The starting design is a nanobody that sits against a stretch of loop, helix and strand near the N-terminus of its target, a thioesterase. The complexes described here are computer models, and every binding outcome is predicted from them rather than measured.

Target sequence: MTIDISNPSDPSEWTVSTDITVNWGDMDALGHVNHSVFATWMETARMMYFTKVGMMEIYENSNIGPILARIEVDYKFPIVYPDVVKVRTSVSRIGNSSFDMAYQISSLAKEGEVAAVGKVVGVLVDYDTGKPIPIPDELRNSIIEFEGGNISD

Starting nanobody: EVQLLESGGGEVQPGGSLRLSCAASGFTFSDDFMSWYRQAPGKQREWVSTIEDDGSKYYAESVKGRFTISRDNAKNTLYLQMSSLRAEDTAVYYCARAHTEKIGNPNFFKNKVWGQGTLVTVKP

This is the structural model for those sequences.
């Protein structure tokens, strides 16, 4: 099963799913959740992914960790309070120093309709030098195992 | 032992309706996501619909508006109500369980368990 970030897919194919309560204050003056809040929701799910695969342990022990190079979001419909969003993510590609994460955000108030899809490109850096480094085998293998070996390069 | 048994397939005229059922046992049905997939001859298995433990429903674009997924947790049964059936809906339909490993919130998903399938044939 291939995840297509331009179209909704089976939610059970995402390796991480988290529910986030929409706050009244997430809405802006136009009467819906501001587009930038979606990126914060994506970050929440991304951090859970990183913790699960051991990325944050590596960062704590060695000062090697992720930095974002790119974020893309395709907004399908606005989210309004009250709601719960279901934020899903998986790693879809691992390169030498970089990786892609795909995202799906759905609305419980809209009976699970997909409100946005997204993509992040992350790069592993050594924060002591500021330079990209190859993804350590330990971390690469952890991600591949978590995704069931279904990752492209 | 997890078991999924689909039923309700058969032959139907274009524009007709069918209701598929999937009887589940061997796990806590109410905790897991349940899905329908289908496979036409010579094609890859394709996702049709998923229903979460909280009742949230998702559909492939090709079936949205025509198919309705539901579950009855008291009977451990998953359903797919199909209407406005077309020739391209001809396939073996599979029930699938996606186990969720819950560590508070979030959920982590890994393995699917599959049923044996039930054939739906939409006549020319």
């Amino acid at each position: 099963m291939t995840i297509d970030i331009s179209n909704p897919s089976d939610p059970s194919e995402w390796t991480v799913s988290t529910d986030i309560t929409v706050n009244w204050g997430d809405m802006d003056a136009l009467g819906h959740v501001n587009h930038s809040v979606f990126a914060t929701w994506m970050e929440t799910a991304r951090m859970m992914y990183f913790t699960k695969v051991g990325m944050m342990e590596i960062y704590e022990n060695s000062n090697i960790g992720p930095i974002l190079a790119r974020i893309e979001v395709d907004y399908k419909f606005p989210i309004v309070y009250p709601d719960v969003v279901k934020v899903r993510t998986s790693v879809s590609r691992i390169g030498n120093s970089s990786f892609d994460m795909a995202y799906q955000i759905s609305s419980l108030a809209k009976e699970g309709e997909v409100a946005a899809v997204g993509k992040v490109v992350g790069v592993l850096v050594d924060y002591d030098t500021g330079k990209p480094i190859p993804i350590p085998d330990e971390l690469r293998n952890s991600i591949i195992e978590f995704e069931g070996g279904n990752i492209s390069d | 032992e997890v078991q999924l048994l689909e039923s309700g397939g058969g032959e139907v005229q274009p524009g007709g309706s069918l209701r598929l059922s999937c009887a589940a046992s061997g796990f806590t049905f109410s905790d897991d996501f349940m899905s329908w997939y289908r496979q036409a001859p010579g094609k890859q298995r394709e996702w049709v619909s998923t229903i979460e433990d909280d009742g949230s429903k998702y559909y492939a674009e090709s079936v949205k508006g025509r198919f309705t997924i539901s579950r009855d947790n008291a009977k451990n049964t998953l359903y797919l109500q199909m209407s406005s059936l077309r020739a391209e809906d001809t396939a073996v339909y599979y029930c699938a369980r996606a186990h969720t490993e819950k560590i508070g919130n979030p959920n982590f998903f890994k393995n699917k368990v599959w049923g044996q399938g039930t054939l739906v044939t939409v006549k020319p």

Residues are numbered sequentially along each chain, not by an antibody scheme. The nanobody's Phe33, Tyr37, Trp47, Thr50 and Lys112 gather around the target's Ser9 to Glu13. In CDR2, Glu52, Asp54 and Tyr58 face a basic patch formed by the target's Lys86 and Arg88. CDR3 runs alongside the target strand from Thr15 to Asp19, and its Phe108 lies against the target's Val16, Lys52 and Phe146. This design is the running best at the outset.

The first trial, Y58R, makes the modelled interaction far weaker. Tyr58 in CDR2 rests against the target's Pro11 and Gly112 and hydrogen-bonds to its Arg88 and Ser106. The arginine variant cannot be placed reliably, but losing the ring and bringing a positive charge toward Arg88 are both plausible costs.

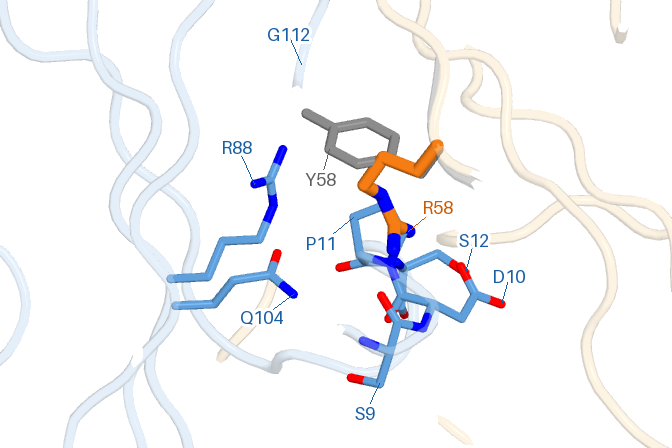
Y58R laid onto the earlier pose near target Pro11, Arg88 and Gly112, with the old side chain gray, the new one orange and target residues blue. Dashes in these pictures mark polar contacts in a single prediction; the text counts only contacts that most of the models share.

With F33Q, the predicted interaction is also much weaker. Phe33 in CDR1 lies against the target's Ser12, and the glutamine variant has no trustworthy bound position. A flexible polar side chain is probably a poor substitute for a flat ring against this helix.

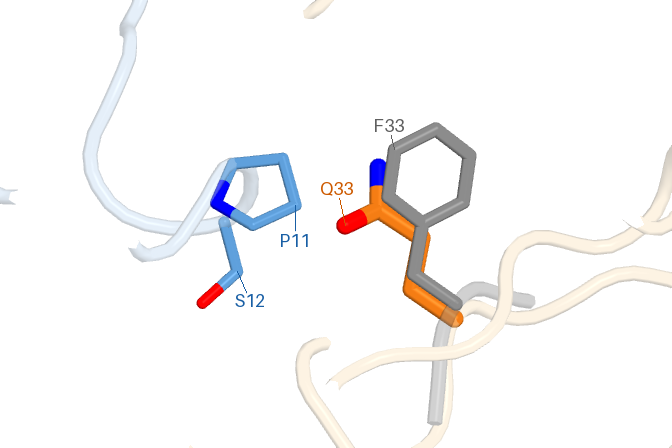
F33Q beside the target's Pro11 and Ser12.

F108Y leaves the modelled interaction about the same, so the starting design stays. Either ring at this CDR3 position touches the target's Val16, Lys52 and Phe146. The added hydroxyl seems to fit without finding a useful partner.

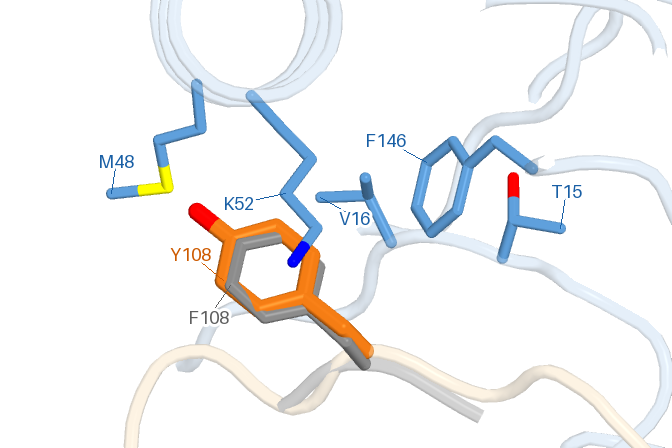
F108Y among the target's Val16, Met48, Lys52 and Phe146.

The swap T50Y sharply weakens the computed interaction. Thr50 in CDR2 hydrogen-bonds to the target's Asp10 and touches its Pro11. No dependable pose emerges for tyrosine, which may be too large to do the same job despite having a hydroxyl of its own.

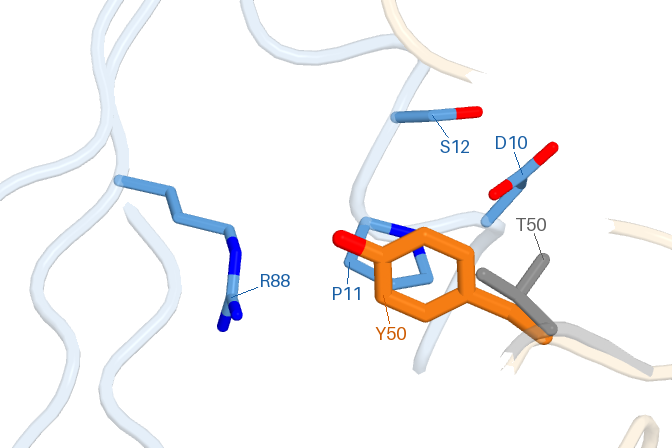
T50Y laid onto the earlier pose, with the target's Asp10, Pro11, Ser12 and Arg88.

With F109I, the modelled interaction gets stronger, and this variant becomes the running best. Phe109 in CDR3 makes a backbone hydrogen bond with the target's Thr15. Isoleucine keeps that bond and also nestles against target Ser12 and Thr15. Its side chain branches at the beta carbon, a shape that favors an extended backbone and may suit pairing with a strand. Elsewhere, the binder's Trp47 gains a hydrogen bond to target Asp10, and the binder's Lys110 reaches target Phe146.

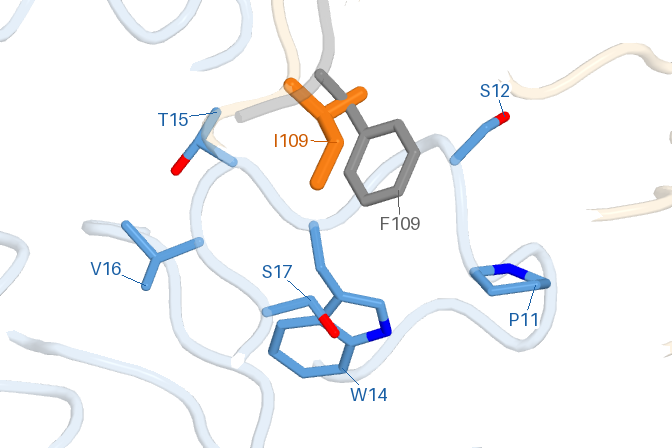
F109I beside the target's Ser12, Trp14, Thr15 and Val16.

D54R gives a far weaker predicted interaction. Asp54 in CDR2 forms a salt bridge with the target's Lys86, although it also lies near the like-charged Asp19 of the target. Arginine makes no lasting contact with either. The reversal likely gives up a useful attraction and gets nothing back.

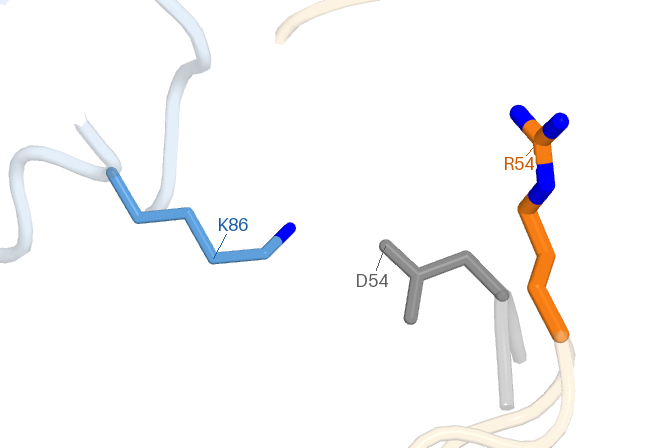
D54R with the target's Lys86.

Next comes I109L, and the modelled interaction weakens greatly. Leucine still touches the target's Ser12, but loses both the packing and the backbone hydrogen bond with its Thr15. The binder's Asn105 and Lys110 lose packing too, although CDR2 gains a little. Since leucine and isoleucine are the same size, the position of the branch probably matters for seating CDR3 along the strand.

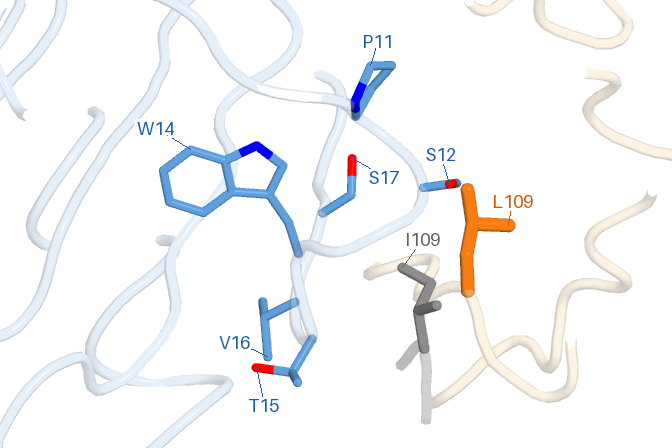
I109L near the target's Ser12, Trp14 and Thr15.

N107R makes the modelled interaction far stronger and is carried forward. Asn107 in CDR3 pairs through its backbone with the target's Ser17. Arginine preserves that pairing and adds a salt bridge to the target's Asp19, further along the same face of the strand. It also comes near the positive Lys86 of the target, but the new attraction apparently outweighs the repulsion.

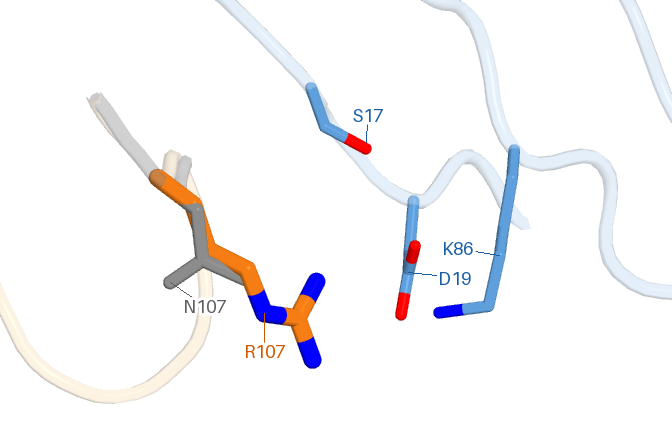
N107R with the target's Ser17, Asp19 and Lys86.

Tried on this running best, T50Y again leaves the predicted interaction much weaker. This time the tyrosine can be placed: it lies against the target's Pro11 and Ser12, without threonine's hydrogen bond to Asp10. The binder's Trp47 also loses its bond to that aspartate, and its Phe33 loses contact with Pro11 and Ser12. The large ring appears to crowd out a neighbor already covering that surface.

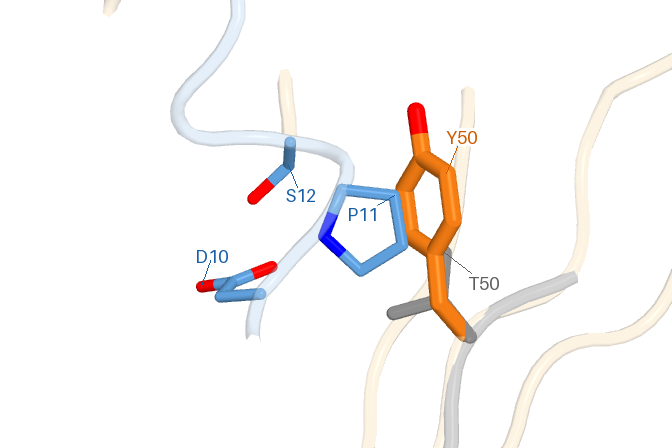
T50Y beside the target's Asp10, Pro11 and Ser12.

F33Y makes little difference to the modelled interaction, and the running best is unchanged. Tyrosine covers the target's Pro11 and Ser12 just as phenylalanine now does, which suggests that the shared ring does the work.

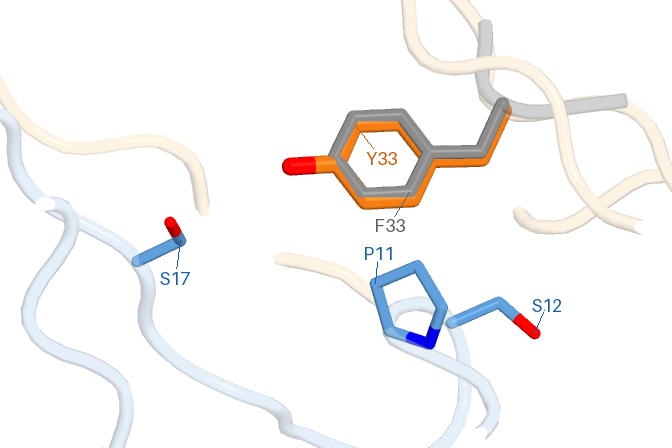
F33Y near the target's Pro11, Ser12 and Ser17.

The pair R107K + F108S makes the computed interaction far weaker. The binder's Lys107 keeps the backbone bond to target Ser17 and remains near target Lys86, but the salt bridge to Asp19 is gone. The binder's Ser108 touches target Phe146 and no longer reaches Val16 or Lys52. Either loss could be costly, and this trial cannot separate them.

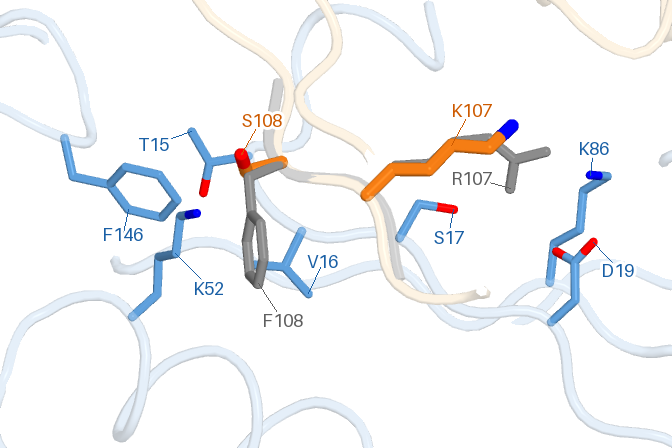
R107K + F108S with the target's Val16, Ser17, Asp19, Lys52, Lys86 and Phe146.

With F33Y + P106T, the modelled interaction gets stronger, and both swaps join the running best. The binder's Tyr33 keeps the same contacts as phenylalanine. In CDR3, Thr106 retains proline's contact with the target's Met48 and adds a hydrogen bond to its Thr18. The binder's Asn105 trades its own bond to Thr18 for a backbone pairing with target Asp19, while its Phe108 and Ile109 gain contact with target Met48 and Val16, respectively. Because F33Y alone changes little, P106T is the likelier source of the gain.

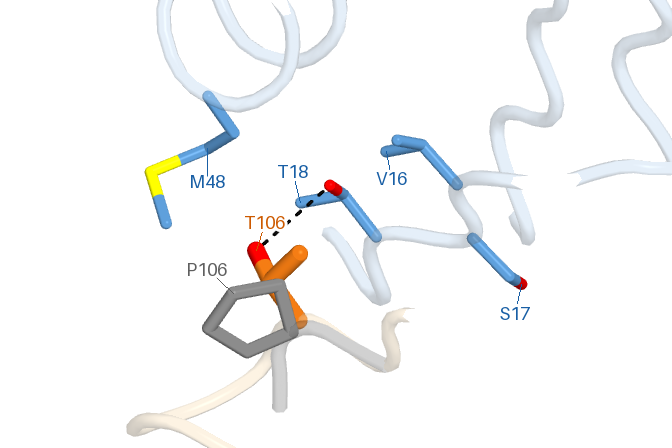
P106T beside the target's Ser17, Thr18 and Met48.

T106G leaves the predicted interaction roughly level, so threonine stays. Glycine only grazes the target's Ser17, Thr18 and Met48, giving up threonine's hydrogen bond and packing at little apparent cost. The earlier gain may therefore owe more to removing proline, whose ring restricts the backbone, than to anything threonine adds.

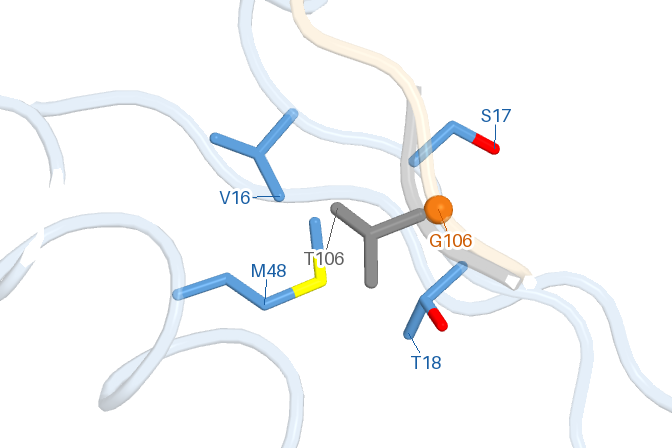
T106G with the target's Val16, Ser17, Thr18 and Met48.

Under G104R + T106P, the modelled interaction becomes much weaker. Neither glycine nor arginine at CDR3 position 104 holds a consistent contact with the target. Proline still touches target Met48 but lacks the bond to Thr18. The binder's Asn105 switches back from target Asp19's backbone to Thr18, and its Phe108 and Lys110 lose some packing. This fits the idea that proline hinders strand pairing, though losing a flexible glycine could also contribute.

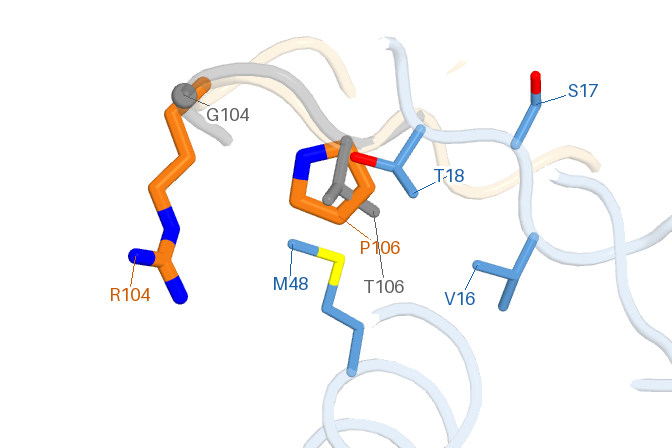
G104R + T106P with the target's Ser17, Thr18 and Met48.

Y33L + K110P weakens the predicted interaction. The direct contacts do not explain why: leucine still meets the target's Pro11 and Ser12, and proline, like lysine, meets its Phe146. Nearby, however, the binder's Ile109 loses target Trp14 and Val16, and the binder's Lys112 loses its salt bridge to target Asp10. Proline may be distorting CDR3, but neither swap is tested alone.

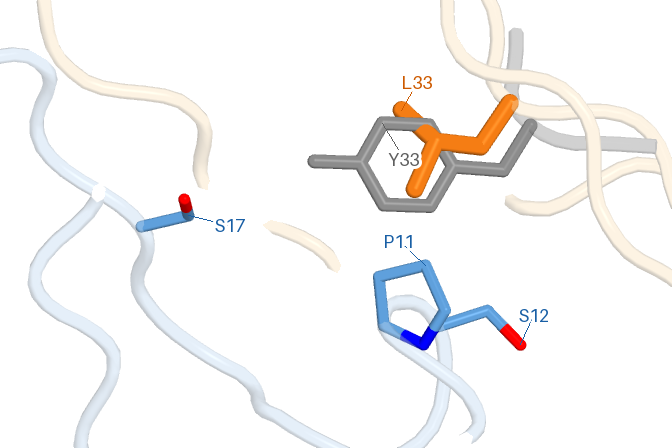
Y33L beside the target's Pro11, Ser12 and Ser17.

After I109V, the modelled interaction is essentially unchanged, and isoleucine is retained. Valine no longer reaches the target's Trp14 and Val16, but keeps the packing on Ser12 and Thr15 and the backbone bond to Thr15. Set beside the leucine result, this suggests that beta branching matters more than reach.

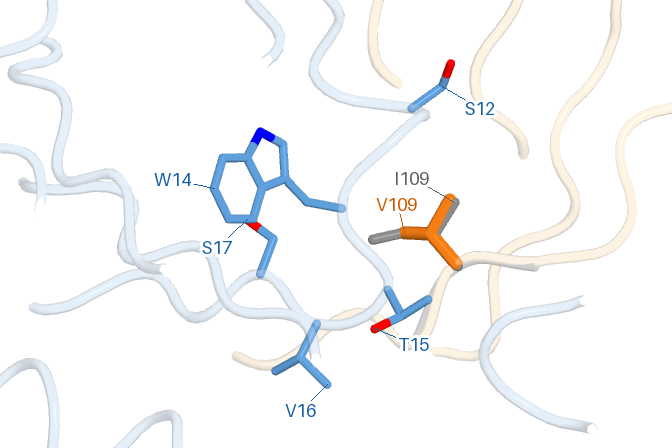
I109V near the target's Ser12, Trp14, Thr15 and Val16.

D54Y + I109Y produces a far weaker computed interaction. The binder's Tyr54 gives up the salt bridge to target Lys86 and merely brushes Asp19. Its Tyr109 keeps the contacts with target Ser12 and Thr15, backbone bond included, but loses Trp14 and Val16. Valine sheds those same contacts harmlessly, so the missing salt bridge is a reasonable suspect, though the bulky ring at 109 may share the blame.

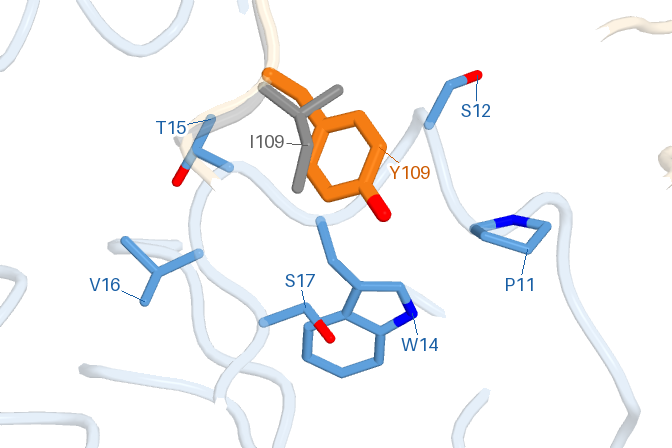
I109Y with the target's Pro11, Ser12, Trp14, Thr15 and Val16.

With N105G + I109Y, the modelled interaction gets weaker. Gly105 in CDR3 keeps the backbone pairing with the target's Asp19 but lacks asparagine's additional hydrogen bond and packing there. The binder's Tyr109 picks up target Glu13 in place of Trp14 and Val16, and contacts around the target's Asp10 and Pro11 rearrange. The cost cannot be assigned to either swap alone.

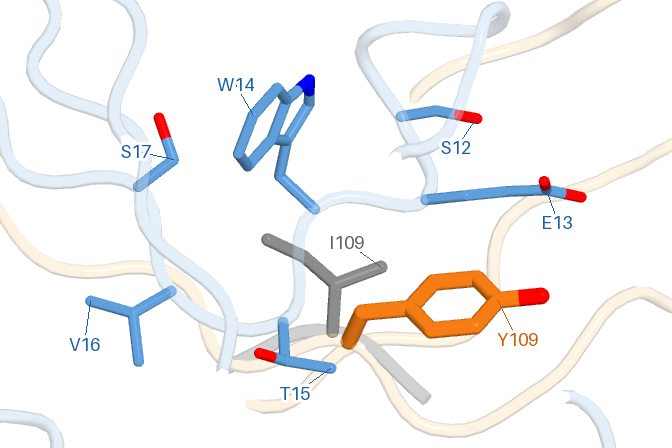
I109Y beside the target's Ser12, Glu13, Trp14 and Thr15.

The best design overall carries F33Y + P106T + N107R + F109I, and its predicted interaction is far stronger than that of the starting design.

Its sequence: EVQLLESGGGEVQPGGSLRLSCAASGFTFSDDYMSWYRQAPGKQREWVSTIEDDGSKYYAESVKGRFTISRDNAKNTLYLQMSSLRAEDTAVYYCARAHTEKIGNTRFIKNKVWGQGTLVTVKP

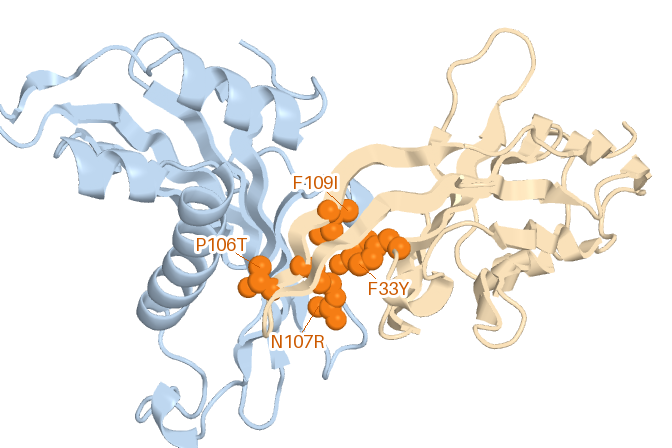
The whole final complex, with the target pale blue, the binder pale orange and the side chains that differ from the start as orange spheres.

Against this target, the predictions favor a CDR3 that pairs backbone to backbone with the strand at target Thr15, Ser17 and Asp19. Binder position 107 does best with arginine, which reaches Asp19, and position 109 with a beta-branched hydrophobic residue, either isoleucine or valine. Phenylalanine or tyrosine at 108 covers the patch formed by the target's Val16, Lys52 and Phe146. Position 106 accepts threonine or glycine, and asparagine is the safer choice at 105.

Around the target's Asp10, Pro11 and Ser12, the models prefer an aromatic ring at binder position 33 and a small hydrogen-bonding threonine at 50, supported by the binder's Tyr37, Trp47 and Lys112. Facing the target's Lys86 and Arg88, they favor keeping Tyr58 and the acidic Asp54, alongside the untested Glu52. The changes they disfavor are arginine at 54 or 58, a bulky ring at 50, glutamine at 33, leucine or a large ring at 109 and, more tentatively, proline in the part of CDR3 that follows the target's strand.